The starting design is a nanobody that sits against a helical face of a DinB-like domain-containing protein from Acidobacteriota.

Target sequence: MTKSDVLAKLEYFNMVHGVTLRAIGAFSDQELDYRPKPNMRTPREIIFHIYTQELLIEAVRSGTFNAEIASRSNPEDPAVAPEVKALSSVNKLRDYAEKCHRRAESSIKGMSELELTRPVESPFGTYPVWRYLEFAYDEHWHHRGQLYTYLRLLGKEPPMLYDYVASHK

Starting binder: QVQLVESGGGLVQAGGSLRLSCAASGYILFIEKIGWYRQAPGKERELVAGITWSGGSTYYADSVKGRFTISRDNAKNTVYLQMNSLKPEDTAVYYCAAESITTDEFQYWGQGTQVTVSS

Folding the sequences together gives this model.
């Protein structure tokens, strides 16, 4: 896996991020606390989880996995309650999403090929640093499906799945 | 939460140098920026220097530009303030502060470290 190959993956991930941004914009502020059942996440919590996963890319850059830091992408962790609450509007969620994605993009672009291929040992296996870009990508697809379901439950139509004009505005 | 611990303060003669350290621990994933503030007796707290956590972009107040240098050691989660050519006017308590990526405000503060510059 070369740096050029990883940058190509990042370019596609930028497009995927754009569709997630449009999905965020389809909610109203009042709908951010919609909880279909007590054991389900709200849209605010799902969006927090998606984008906080992107922050892990820099966190594993040294080849070290920290389970405590990783658990902070889970909105159920009491340690992140203030951060989740701070995302109190659609605009704040979009701002958070943009900041997290720009940090992930900057991290990948700033890594050498040696850094990108460095193994990261974790409870879930040993993977090179560049694989954490793919894990963040997977989180977008998985959880955006949940957001689309929530939008339909709220009587809305979700954005087109392949509308990749995301980063323009 | 984020824990910030300052060190490196002390007494120094005018023209001397000190290096302040700010060690960040805990919840560092959400840090957007680290800033150094200072507060002299009877004065308001002022931002002296700042650095973005991931990008390394820096800011300096005009009063310290050219004399102070802020830097970050990513491996140690530590931010440094190198203070050269110190003046009696630099005497203050220096605070490390962190801005959260979620709030755009400096909401985490260290306890402060005293810097005293004698003439």
């Amino acid at each position: 896996m070369t740096k050029s190959d990883v940058l190509a993956k990042l370019e596609y991930f930028n497009m995927v991020h754009g569709v997630t941004l449009r999905a965020i914009g389809a909610f109203s502020d009042q709908e951010l606390d919609y909880r279909p059942k007590p054991n389900m996440r709200t849209p605010r919590e799902i969006i927090f989880h998606i984008y906080t996963q992107e922050l892990l890319i820099e966190a594993v850059r040294s080849g070290t996995f920290n389970a405590e830091i990783a658990s902070r992408s889970n909105p159920e962790d009491p340690a992140v309650a203030p951060e989740v609450k701070a995302l109190s509007s659609v605009n704040k969620l979009r701002d958070y999403a943009e900041k997290c994605h720009r940090r992930a993009e900057s991290s990948i672009k700033g890594m050498s090929e040696l850094e990108l291929t460095r193994p990261v040992e974790s409870p879930f296996g040993t993977y090179p640093v560049w694989r954490y870009l793919e894990f963040a990508y997977d989180e977008h697809w998985h959880h955006r499906g949940q957001l689309y379901t929530y939008l339909r439950l709220l009587g809305k139509e979700p954005p087109m799945l392949y509308d990749y004009v995301a980063s323009h505005k | 939460q984020v824990q910030l611990v300052e060190s490196g303060g002390g007494l120094v003669q005018a023209g001397g140098s000190l290096r302040l350290s700010c060690a960040a621990s805990g919840y560092i994933l959400f840090i957007e920026k680290i800033g150094w503030y200072r507060q002299a007796p009877g004065k308001e707290r002022e931002l002296v220097a700042g650095i973005t956590w991931s990008g390394g972009s820096t800011y300096y107040a005009d009063s310290v530009k050219g004399r102070f240098t802020i830097s970050r050691d990513n491996a140690k989660n530590t931010v440094y303030l190198q203070m050269n050519s110190l003046k009696p006017e630099d005497t203050a308590v220096y605070y490390c502060a962190a801005e959260s990526i979620t709030t755009d405000e400096f909401q985490y503060w260290g306890q402060g470290t005293q810097v005293t510059v004698s003439s």

All structures and binding outcomes described here are computed predictions, and none comes from an experiment. Residues are numbered sequentially along each chain, without an antibody numbering scheme.

In the binder's CDR1, Y27, L29 and F30 cover a patch around target L55, I69 and R72, while E32 and the loop's backbone engage target R103. CDR2 leans on the same arginine, and CDR3 lies across target E83, L87, Y96 and K99.

The first variant is L29I+F30M+W53K. Binder L29 touches target L55 and I69, F30 nestles among target residues including F48 and V80, and W53 grazes target R103. Computed binding goes up, and this becomes the working design. I29 meets target E58, A59 and I69, M30 moves to target E83 and Y96, and K53 forms a salt bridge with target E58. That pairing may offset the lysine's closeness to positive R103, though no swap can be credited alone.

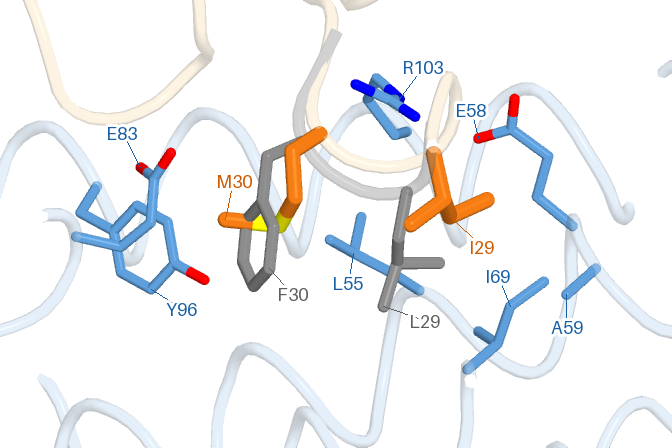
F30M and L29I near target E58, I69, E83 and Y96, with old side chains gray, new ones orange and target residues blue. The close-ups each come from a single predicted structure, whose polar contacts are dashed; the discussion ignores those that don't recur across predictions.

In E32D+K53Q+I101Y, the outgoing E32 and K53 pair with target R103 and E58 respectively, and I101 rests against target Y96, K99 and C100. The variant ranks far worse. D32 switches to target K99, Q53 loses the E58 pairing, and Y101 extends to target L55 and R103. Binder I29 also loses its backbone hydrogen bond to R103, so a disrupted polar network is a plausible cause.

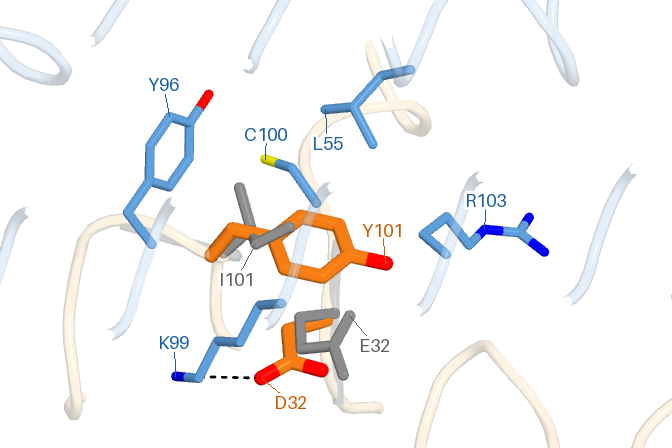
I101Y and E32D beside target Y96, K99 and R103.

Y27S+S54G+D104L alters all three loops. Binder Y27 lies on target I69 and R72, S54 touches target K99, R102 and R103, and D104 is near the like charge of target D95. The combination is predicted to weaken binding. The nanobody adopts a different pose, with L104 against target L55, K99, C100 and R103, while S27 and G54 make little or no contact. The leucine's packing apparently fails to repay those losses.

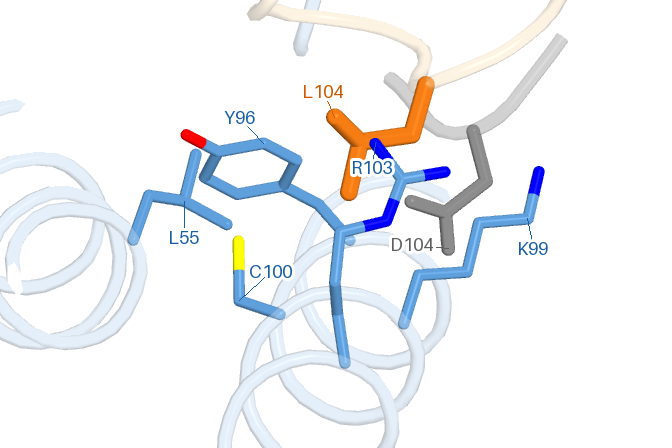
D104L near target L55, K99, C100 and R103, with the old binder laid onto the new pose.

T52D+G55Y changes CDR2, where T52 has no lasting contact and G55 only brushes target R102. The pair is computed to be favorable and enters the working design. Y55 lies against R102, and binder S54 gains a hydrogen bond to the backbone of target K99. An aromatic ring suits arginine's flat charged group and may explain the gain, although D52, still without a steady partner, could add longer-range attraction.

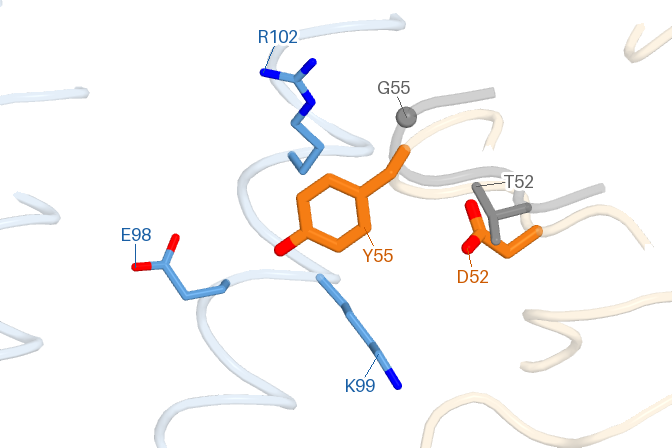
G55Y and T52D with target E98, K99 and R102.

Y27K+M30N replaces a tyrosine spanning target E68, I69 and R72 and a methionine touching target E83 and Y96. Computed binding goes down sharply. K27 forms a salt bridge with E68 and N30 a hydrogen bond with R72, but their predecessors' contacts with I69 and Y96 disappear. The polar links seem a poor substitute for that nonpolar packing.

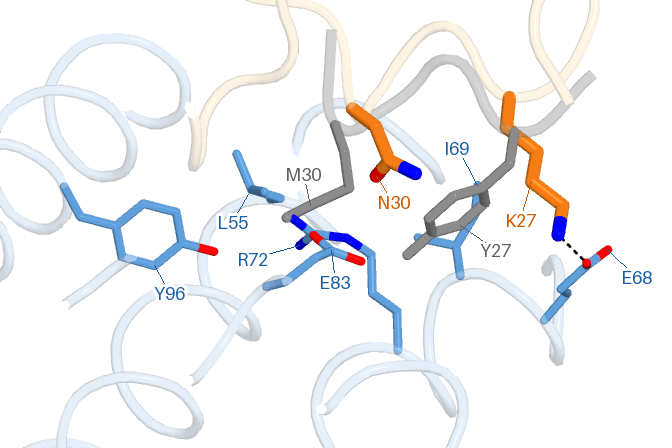
M30N and Y27K among target E68, I69, R72 and Y96.

Y27P+S54A+T102V removes the same tyrosine, a serine hydrogen-bonded to target K99 and R102, and a threonine set against target E83, L87 and Y96. It ranks about the same, so the working design stays. P27 keeps only target R72, while V102, similar in shape to threonine, keeps all its neighbors. The backbone of A54 bonds to target S106, and binder Y55 bonds to target E105. Gains in CDR2 may balance losses in CDR1.

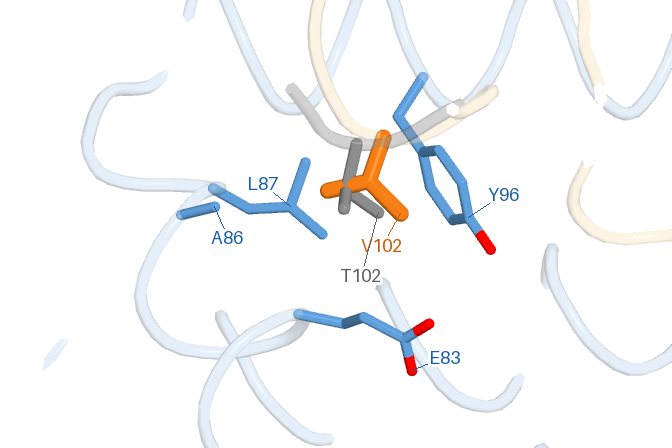
T102V beside target E83, A86, L87 and Y96.

Y55L+T102D exchanges the ring on target R102 and that same threonine. It is computed to be strongly unfavorable. Both new side chains keep the old neighbors, although binder E32 and S54 lose contacts with target K99. Chemistry may matter more than proximity here: D102 puts a negative charge beside the target's acidic E83 and nonpolar L87, and leucine offers arginine no aromatic face.

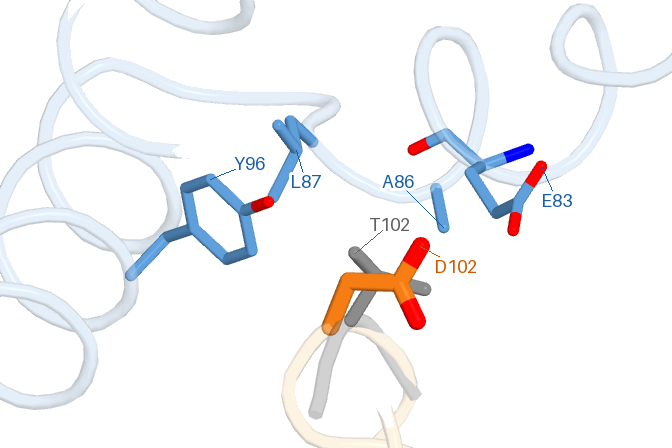
T102D with target E83, A86, L87 and Y96.

Y27F+I29N+M30N stays within CDR1, where Y27 covers target E68, I69 and R72, I29 touches target E58 and I69, and M30 touches target E83 and Y96. The variant ranks worse. F27 preserves the ring's contacts, and N29 and N30 hydrogen-bond to E58 and E83 respectively. However, position 30 leaves Y96 and binder K53 loses its salt bridge, making the asparagines the likelier cause.

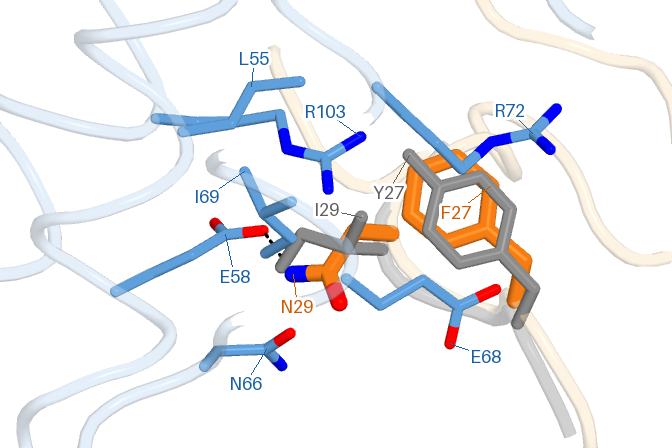
I29N and Y27F near target E58, E68, I69 and R72.

In S54A+I101L+T103S, the serine being replaced bonds to target K99 and R102, the isoleucine touches target Y96 and K99, and the threonine skims target A86. These swaps are predicted to strengthen binding and are carried forward. L101 additionally reaches target L55, and the backbones of A54 and S103 bond to target S106 and K99 respectively. Binder D52 now pairs with target R102, and Y55 bonds to target E105. Both loops seem to fit better, with the credit unresolved.

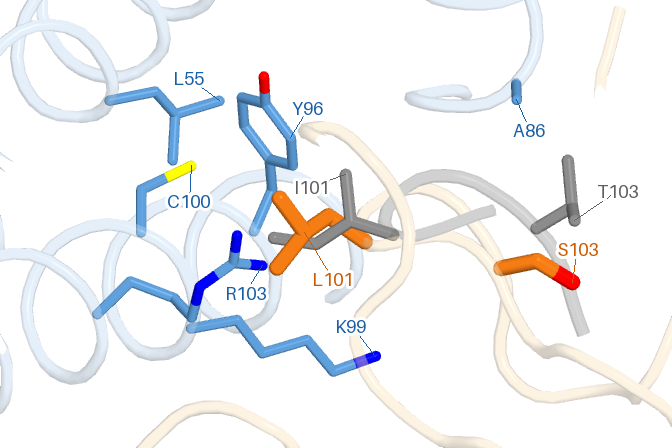
I101L and T103S among target L55, A86, Y96 and K99.

K53M+Y55D replaces a lysine lying along target R103 and a tyrosine engaging target R102, E105 and S106. Computed binding goes down steeply. M53 finds no steady partner, D55 scarcely reaches S106, and binder E32 loses its salt bridge to R103. Any relief from separating positive charges is apparently outweighed by the lost contacts.

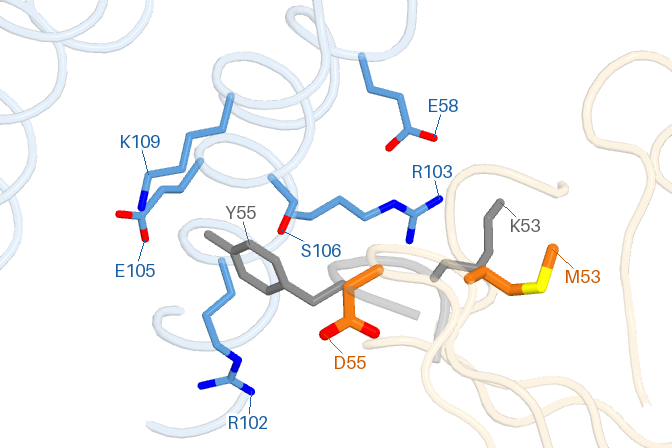
Y55D and K53M near target R102, R103, E105 and S106.

Y27E+M30I+T102Q acts on the ring over target E68, I69 and R72, the methionine on target Y96, and the threonine by target L87. It ranks far worse. E27 pairs with R72 but also approaches negative E68, I30 moves to R72, and the longer Q102 adds target A86. CDR2 loses bonds to target R102 and S106, suggesting that the disturbance spreads across the interface.

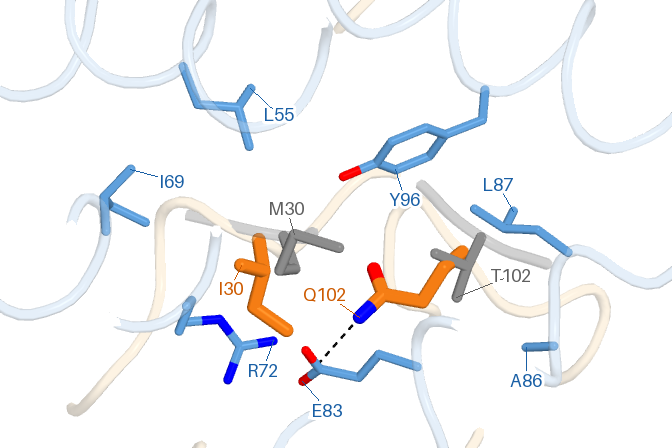
T102Q and M30I with target R72, A86, L87 and Y96.

For K53R+A54V+L101E, the old lysine and alanine lie against target R103, and the leucine against target L55, Y96 and K99. The set is predicted to weaken binding greatly. No reliable pose emerges, so contacts cannot explain the result. Burying a charge at the leucine's site and crowding the alanine's site are both possibilities.

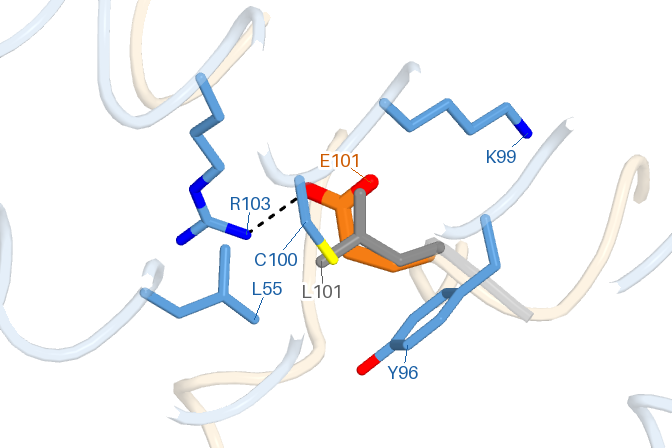
L101E with target L55, Y96, K99 and R103.

Y27I+D52Q+Y55L changes the ring on target E68, I69 and R72, the aspartate paired with target R102, and the ring on target R102 and S106. The result is computed to be highly unfavorable. The pose shifts, bringing I27 against target R72, A79 and E83, while binder Q52 and L55 make almost no contact. New CDR3 hydrogen bonds to E83 seem unable to replace CDR2's hold.

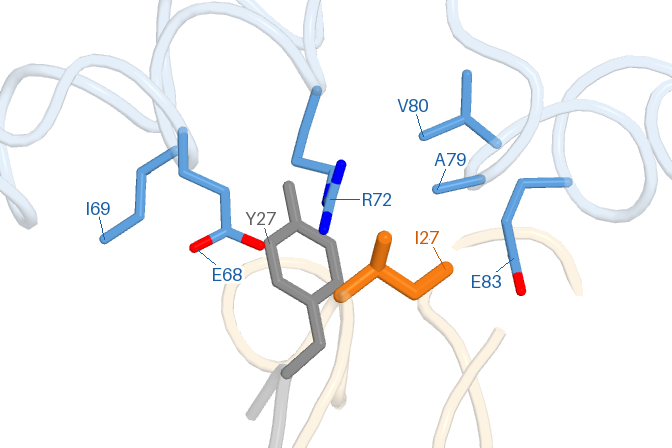
Y27I among target E68, I69, R72, A79 and E83.

Y27K+I29Y+A54Q replaces that CDR1 ring again, an isoleucine on target L55, E58 and I69, and an alanine against target R102 and R103. Computed binding goes down by a wide margin. K27 pairs with target E68 but sits near positive R72, and Y29 leaves L55 and E58 for that same area. Q54 bonds to the backbone of R102, while binder D52 loses its salt bridge. The larger side chains at 29 and 54 may fit poorly.

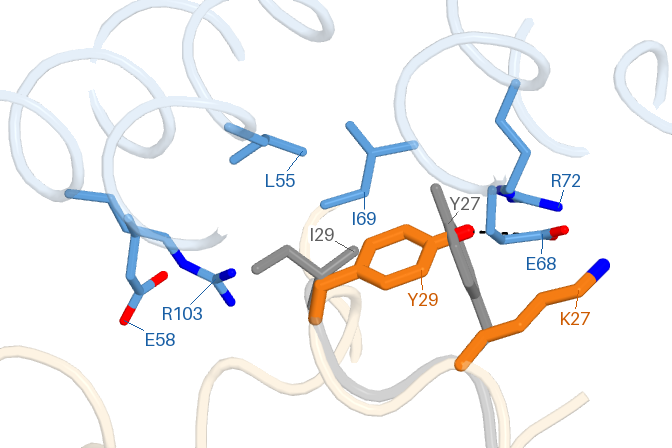
I29Y and Y27K near target L55, E58, E68, I69 and R72.

I31L+Y55D involves an isoleucine whose backbone bonds to target R103 and the tyrosine on target R102, E105 and S106. This variant ranks worse. L31 retains the backbone bond, but D55 makes only glancing contact with S106, and binder E32 no longer pairs with R103. Trading the ring for an acid near E105 is the more likely cost.

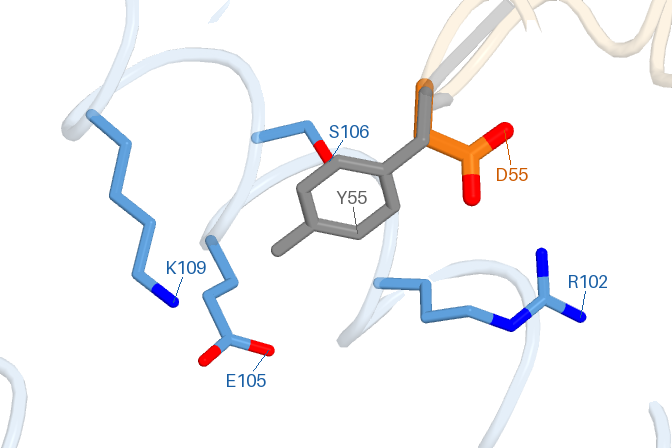
Y55D beside target R102, E105, S106 and K109.

I29R+Y55S swaps that tyrosine together with the isoleucine on target L55, E58 and I69. It is predicted to weaken binding severely. The pose is too uncertain to assign contacts, but arginine plausibly clashes with a partly nonpolar site near target R103, and serine is probably too small to stand in for the ring.

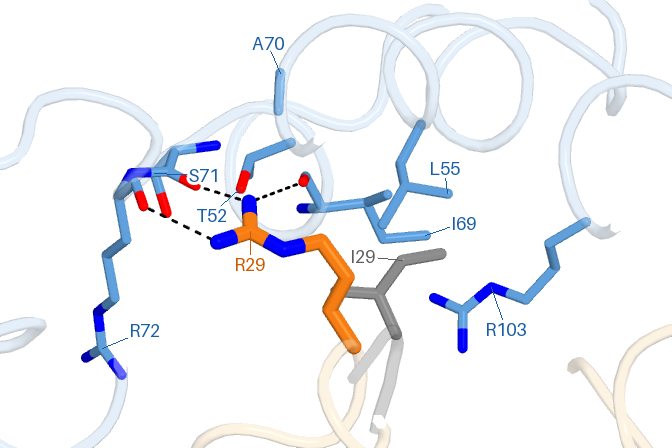
I29R with target L55, I69, R72 and R103.

The best design overall carries L29I+F30M+T52D+W53K+S54A+G55Y+I101L+T103S. It ranks far better than the start, and its interface is predicted with confidence.

Final binder: QVQLVESGGGLVQAGGSLRLSCAASGYIIMIEKIGWYRQAPGKERELVAGIDKAYGSTYYADSVKGRFTISRDNAKNTVYLQMNSLKPEDTAVYYCAAESLTSDEFQYWGQGTQVTVSS

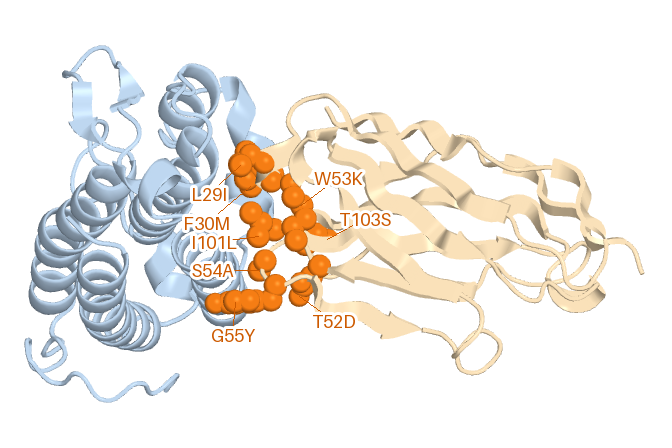
The final complex, with the target pale blue, the binder pale orange and side chains that differ from the start as orange spheres.

The predictions favor a binder that surrounds target R102 and R103 while covering the nonpolar surface nearby. Acidic binder residues E32 and D52 supply salt bridges, and the backbone at 29 and 31 bonds to R103. Binder K53 lies along that arginine, a small alanine suits position 54, and tyrosine at 55 covers R102 while bonding to target E105. Every variant that removes this tyrosine ranks worse.

For the patch formed by target L55, I69 and Y96, the favored side chains are medium-sized and nonpolar: binder I29, M30 and L101. Tyrosine at binder position 27 spans the opposite charges of target E68 and R72, although proline is tolerated in one combination. Binder position 102 suits a compact threonine or valine, and S103 contributes a backbone bond to target K99.

The predictions argue against charges at binder positions 27, 29, 101 and 102, bulk at 54, and giving up nonpolar packing for an extra polar bond. Because every variant combines swaps, these preferences are inferred from recurring patterns, and none is established in isolation.